The target is ribonuclease P protein component 1 from a Candidatus Woesearchaeota archaeon, possibly just one domain of it: MVKKIVFPHELIGEKIEIIRSKNNSNVGIKGKVIDETKMTLKIKWGEKVKTLLKNNITFKIVRNEQIIIGQEIMKRPEERIKGK

The starting design was a 70-residue minibinder: MSEIKKILKYIYDFLNKFQDFLIEFVDYLERLFDSSGGGDDKDFEEIIEFFANIMNFMNEFMSILQKLLS

The site ran from the target's Lys22 to Ser25 patch, across strands bearing Lys42 and Lys50 to Leu53, to loops holding Thr37, Lys38, Met39 and Arg76. The binder laid its first helix along this lysine-rich surface, with its second helix alongside. All structures and outcomes here were computed, and none was measured. Each step edited the running best.

The first step changed Asn16 to Ala, Glu30 to Gln and Ile48 to Asp, and the binder was predicted to bind much less readily. Asn16 had hydrogen-bonded to target Asn23 and Ser25. Glu30 had bonded to target Thr37 and the backbone of Lys38 and Met39, while Ile48 lay against that methionine. The variant could not be placed reliably, so I can't say which change mattered.

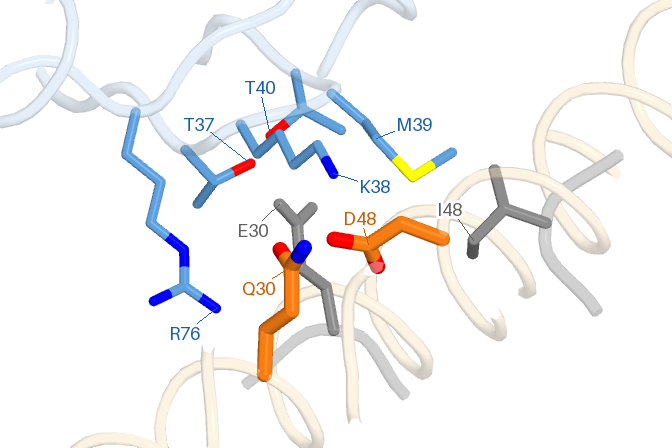
Glu30 to Gln and Ile48 to Asp near target Thr37, Lys38 and Met39, with old side chains gray, new ones orange and target residues blue. Throughout, dashed lines are the polar contacts of just the one model drawn; some don't hold up in repeat predictions, and the text doesn't count them.

Next came Gly38 to Leu, in the binder's loop, which you can think of as a predicted upgrade to binding. Neither residue made lasting contact with the target, so the contacts don't explain it. Replacing a flexible glycine may have steadied the loop. Leu38 was carried forward.

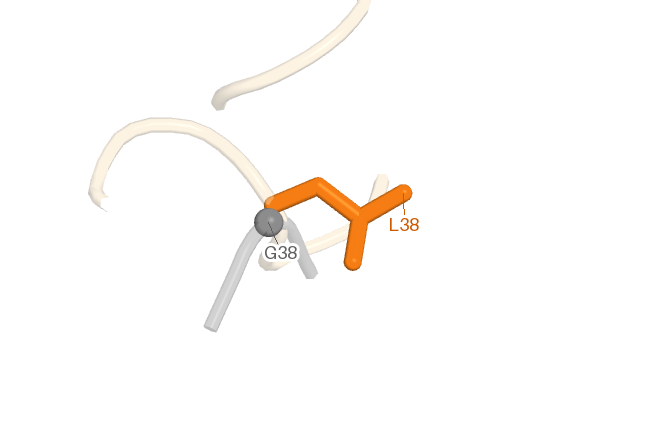
Gly38 to Leu, with no target residue close enough to draw.

Ile23 to Phe, Glu30 to Phe and Asp34 to Glu together were a large loss for predicted binding. Ile23 had nestled against target Thr51, Leu52 and Leu53, and Asp34 had paired with target Arg76. No dependable complex emerged, though a phenyl ring at 30 could not have supplied the glutamate's hydrogen bonds.

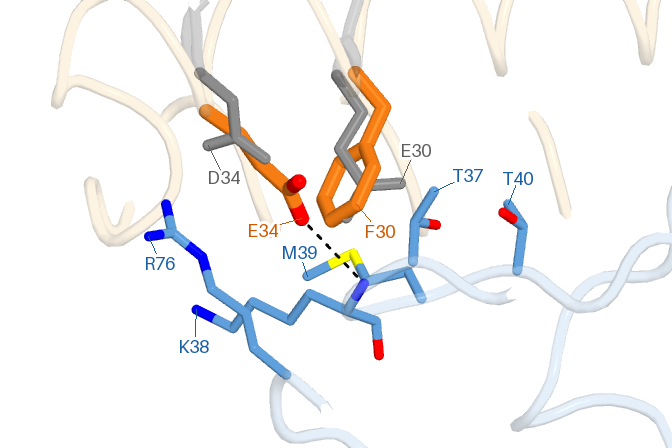
Glu30 to Phe and Asp34 to Glu near target Thr37, Met39 and Arg76.

With Asp20 to Glu, Glu30 to Asp and Arg31 to Phe, the variant was computed to bind far less favorably than the running best, and its placement was uncertain. Asp20 had formed a salt bridge with target Lys50, and Arg31 with target Asp35. Both acid swaps preserved charge but altered reach, while Phe removed a charge, and any of these could have hurt.

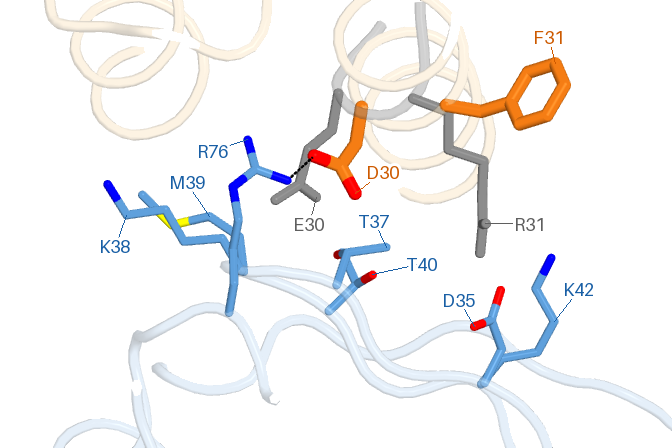
Glu30 to Asp and Arg31 to Phe near target Asp35, Thr37 and Lys42.

In the model, Tyr10 to Ser, Arg31 to Lys and Met55 to Val appeared to leave the binder better at binding. Lys31 kept the bridge to target Asp35 and the contact with Thr37, without arginine's closeness to the like-charged target Lys42. Val55 met target Leu53 as Met had, and position 10 stayed off the interface. Elsewhere, binder Gln19 gained a hydrogen bond to target Asn23 and a few nonpolar contacts lapsed. Reduced repulsion is a plausible cause, but no edit was isolated. All three were kept.

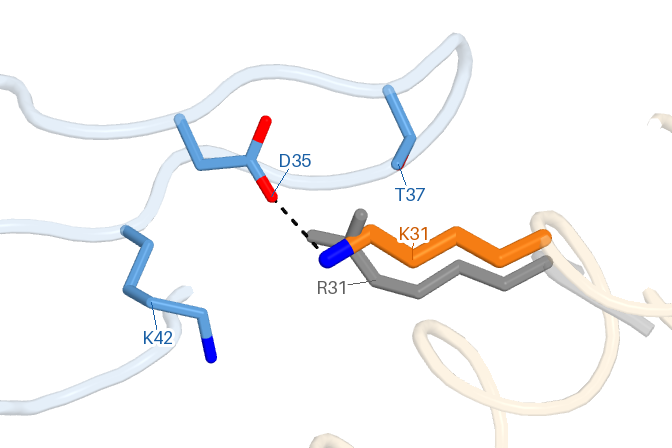
Arg31 to Lys beside target Asp35, Thr37 and Lys42.

After Asn16 to Ile, Gln19 to Leu and Val55 to Leu, the predicted grip was much looser, with no trustworthy binding position. The first two edits replaced amides that had hydrogen-bonded to target Asn23 with side chains that cannot. The third added bulk where Val55 met target Leu53, although the longer Met had fitted there.

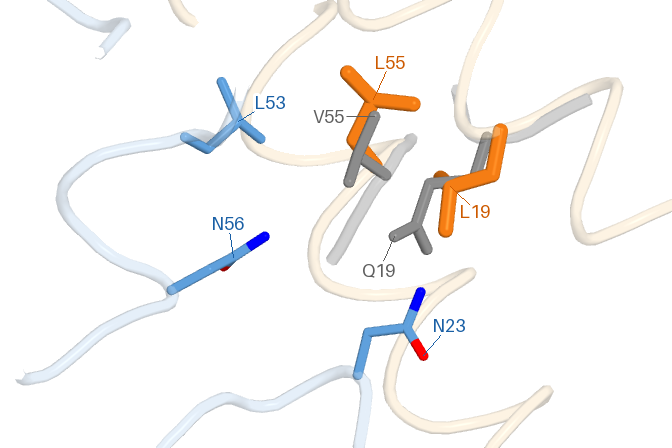
Val55 to Leu and Gln19 to Leu near target Leu53 and Asn23.

The next variant carried Ile23 to His, Glu30 to Ser and Asn56 to Tyr, and was expected to bind much less readily. Again the model settled on no clear arrangement. His brought polarity to the spot facing target Leu52 and Leu53, and Ser was probably too short for Glu30's bonds. The binder's Asn56 had only grazed the target.

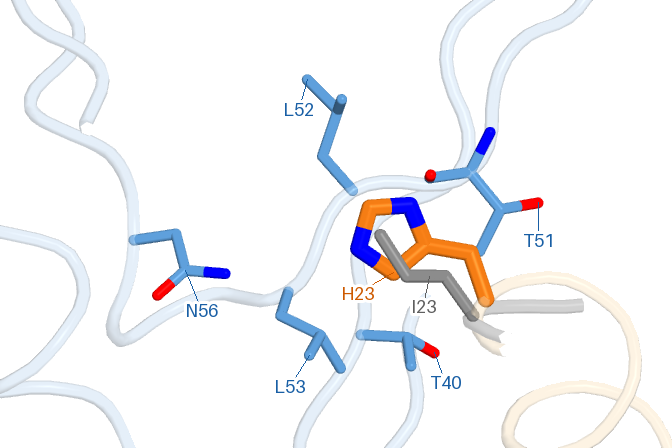
Ile23 to His beside target Thr51, Leu52 and Leu53.

Asn16 to Tyr, made alone, counted as a downgrade to predicted binding. The ring leaned on target Asn23 and Ser25 and found a hydrogen bond to target Lys50, but gave up the asparagine's bonds to the first two. I infer that this polar patch suits a small amide better than a bulky ring.

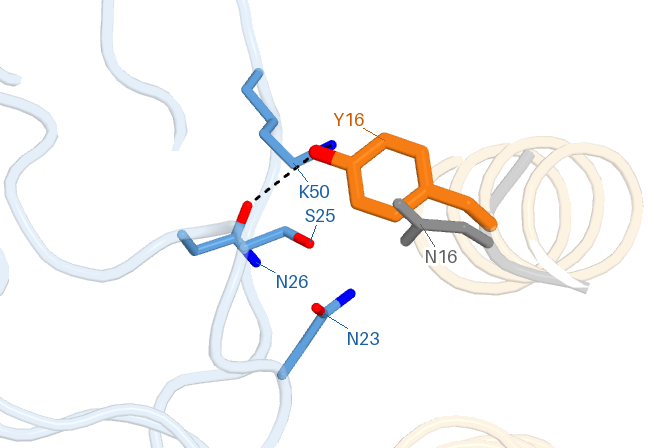
Asn16 to Tyr among target Asn23, Ser25 and Lys50.

Tyr12 to Arg with Gln66 to Asp was a gain for computed binding. Tyr12 had only brushed target Asn23 and Ser25, whereas Arg12, long and rich in hydrogen-bond donors, bonded to both. Asp66 stayed at the fringe of target Asn24, like Gln before it, and binder Ile48 regained contact with target Met39. The arginine looks the likelier contributor, though an added acid could also suit this basic target. Both edits went forward.

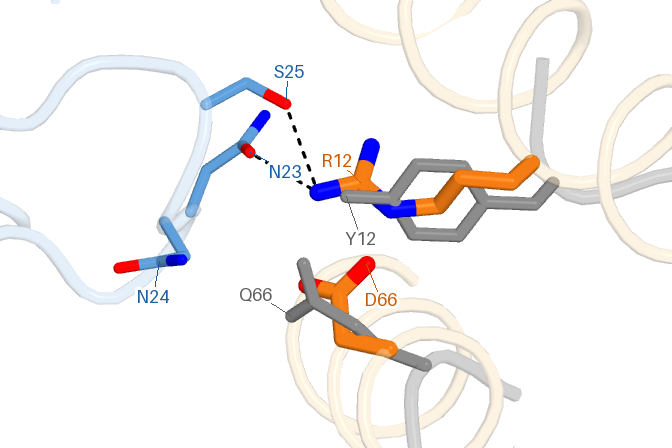
Tyr12 to Arg and Gln66 to Asp near target Asn23, Asn24 and Ser25.

The variant with Glu24 to Leu and Glu30 to Ser was predicted to bind less favorably than the running best. Leu24 lost the salt bridge to target Lys42 and the hydrogen bond to Thr51. Ser30 let go of the target's Thr37 to Met39 loop altogether. New contacts from binder Asp27 and Met62 apparently did not compensate.

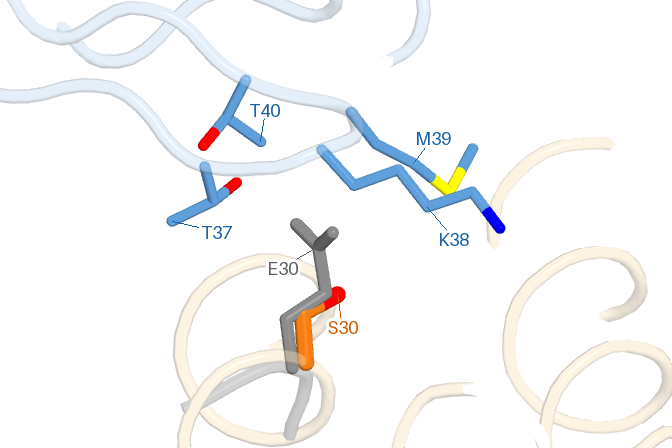
Glu30 to Ser near target Thr37, Lys38 and Met39.

Gln19 to His, Glu30 to Tyr and Ala52 to Phe appeared to leave the modelled binder worse at binding. His19 touched target Asn23 without the former hydrogen bond. Tyr30 lay along the target's Thr37 to Met39 loop and bonded to Arg76, but lost the glutamate's bonds to that loop. Phe52 made fuller contact with target Met39 and Leu53. Extra packing seemingly did not replace the polar contacts.

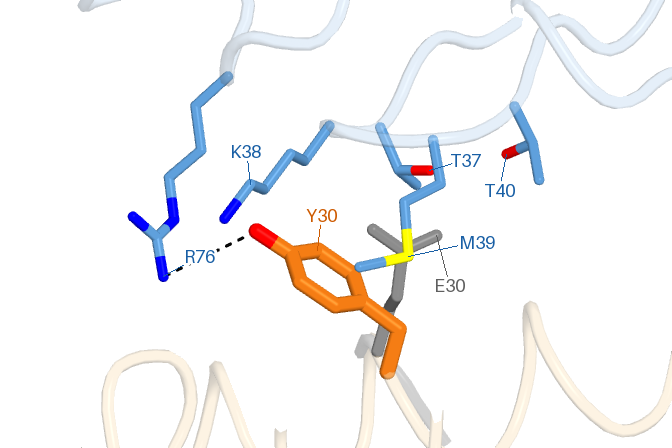
Glu30 to Tyr near target Thr37, Met39 and Arg76.

With Gln19 to Asn and Ile23 to Leu, the predicted grip was about as tight as before. The shorter Asn19 no longer reached target Asn23, and Leu23 held target Thr51 and Leu53 but not Leu52. Binder Met62 picked up a contact with target Asn23. Both positions seemed to tolerate conservative swaps, but the running best stayed unchanged.

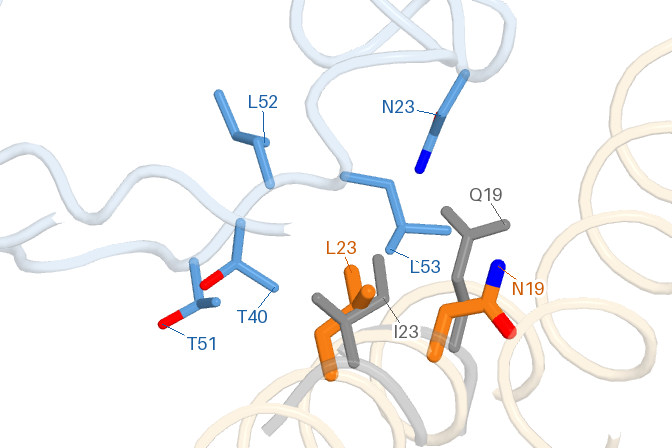
Ile23 to Leu and Gln19 to Asn near target Asn23, Thr51 and Leu53.

Given Gln19 to Trp and Asp34 to Glu, the binder was predicted to bind far less readily. Trp19 traded the hydrogen bond to target Asn23 for contact with target Asn23, Asn26 and Leu52. Glu34 kept the bridge to target Arg76, while binder Lys31 came near the like-charged target Lys42. Since Asn19 had shed the same bond without evident cost, tryptophan's bulk is a suspect, but the contacts don't account for so large a drop.

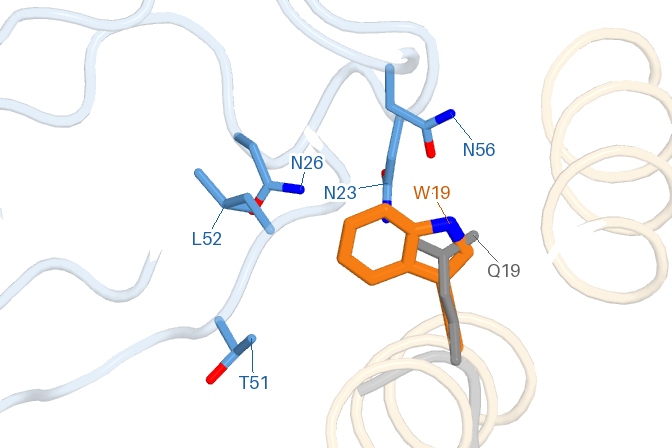
Gln19 to Trp beside target Asn23, Asn26 and Leu52.

Think of Asp40 to Tyr, in the binder's loop, as a downgrade to modelled binding. Asp40 had formed a salt bridge with target Arg76, despite lying near target Glu79. Tyr40 merely rested against the arginine, and the backbone hydrogen bond from binder Gly39 to it vanished too. The acid probably helped hold the loop against Arg76.

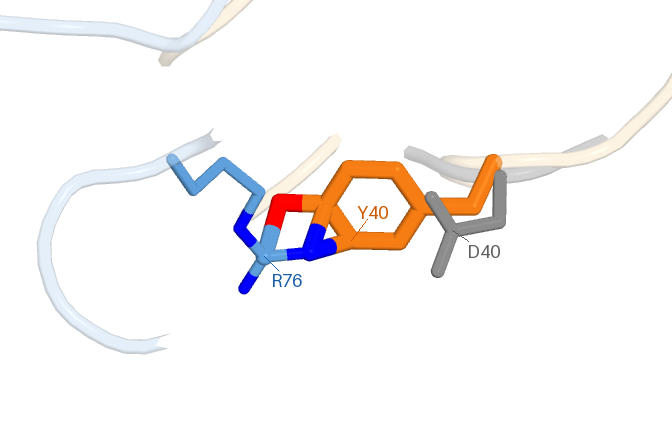
Asp40 to Tyr beside target Arg76.

Glu24 to Gln was roughly neutral for predicted binding and was not kept. The bridge to target Lys42 and the hydrogen bond to Thr51 both disappeared, yet seemed dispensable, perhaps because binder Asp27 also paired with Lys42. That points toward Ser30 as the costlier edit in the earlier Leu24 variant, although Leu and Gln are not equivalent.

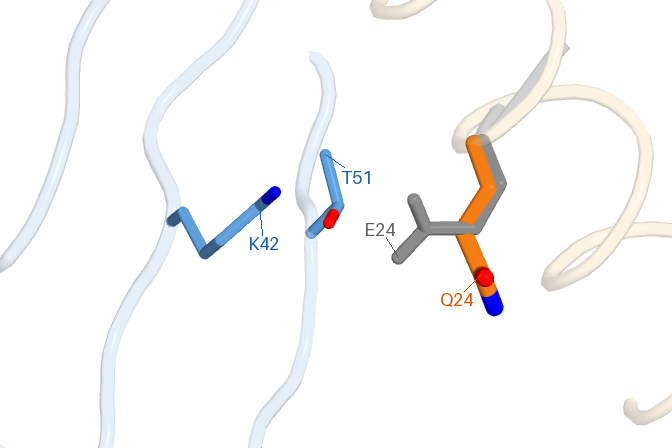
Glu24 to Gln near target Lys42 and Thr51.

The variant carrying Asp34 to Glu and Ile48 to Ser was expected to bind less favorably than the running best. Glu34 still bridged to target Arg76, but its extra length brought it near the like-charged target Glu78. Ser48 hardly reached target Met39, which Ile had pressed against. Either repulsion or lost hydrophobic contact could explain the result.

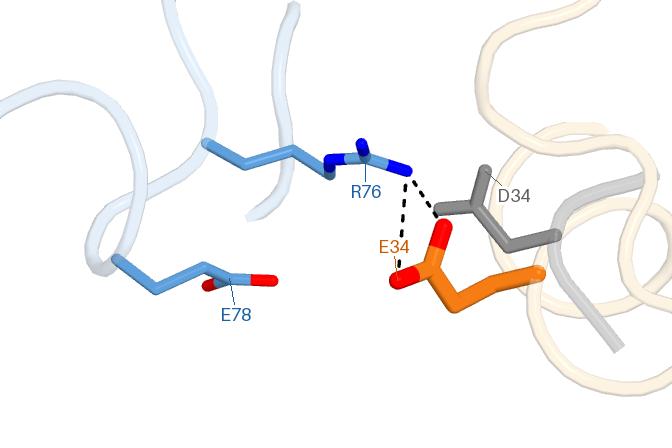
Asp34 to Glu near target Arg76 and Glu78.

The overall best, predicted to bind far better than the start and with a confidently modelled interface, carried Tyr10 to Ser, Tyr12 to Arg, Arg31 to Lys, Gly38 to Leu, Met55 to Val and Gln66 to Asp: MSEIKKILKSIRDFLNKFQDFLIEFVDYLEKLFDSSGLGDDKDFEEIIEFFANIVNFMNEFMSILDKLLS

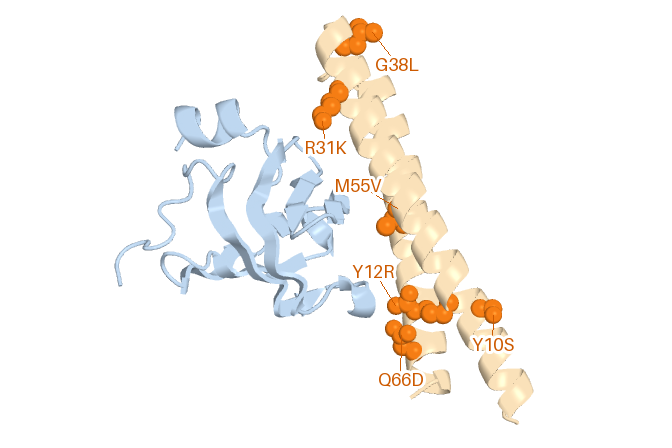
The final complex, with the target pale blue, the binder pale orange and side chains that differ from the start as orange spheres.

For this target, the predictions favored hydrogen-bonding side chains facing its Asn23 and Ser25, namely Arg12 and Asn16. They favored Glu30 against its Thr37 to Met39 loop, since every variant replacing that residue fared worse, though it was never changed alone. Asp34 and Asp40 served the target's Arg76, and Lys31 its Asp35. Asp20 and Asp27 paired with target lysines, while the charge at 24 appeared optional. The best design also kept aliphatic side chains at binder positions 23, 48 and 55, against the target's Leu53 and Met39, and Leu38 in the loop away from the interface.

The clearest things to avoid, on these predictions, were tyrosine in place of Asn16 or Asp40. Evidence from combined edits also argued against large rings at 19 or 30, a longer acid at 34 and a polar residue at 48.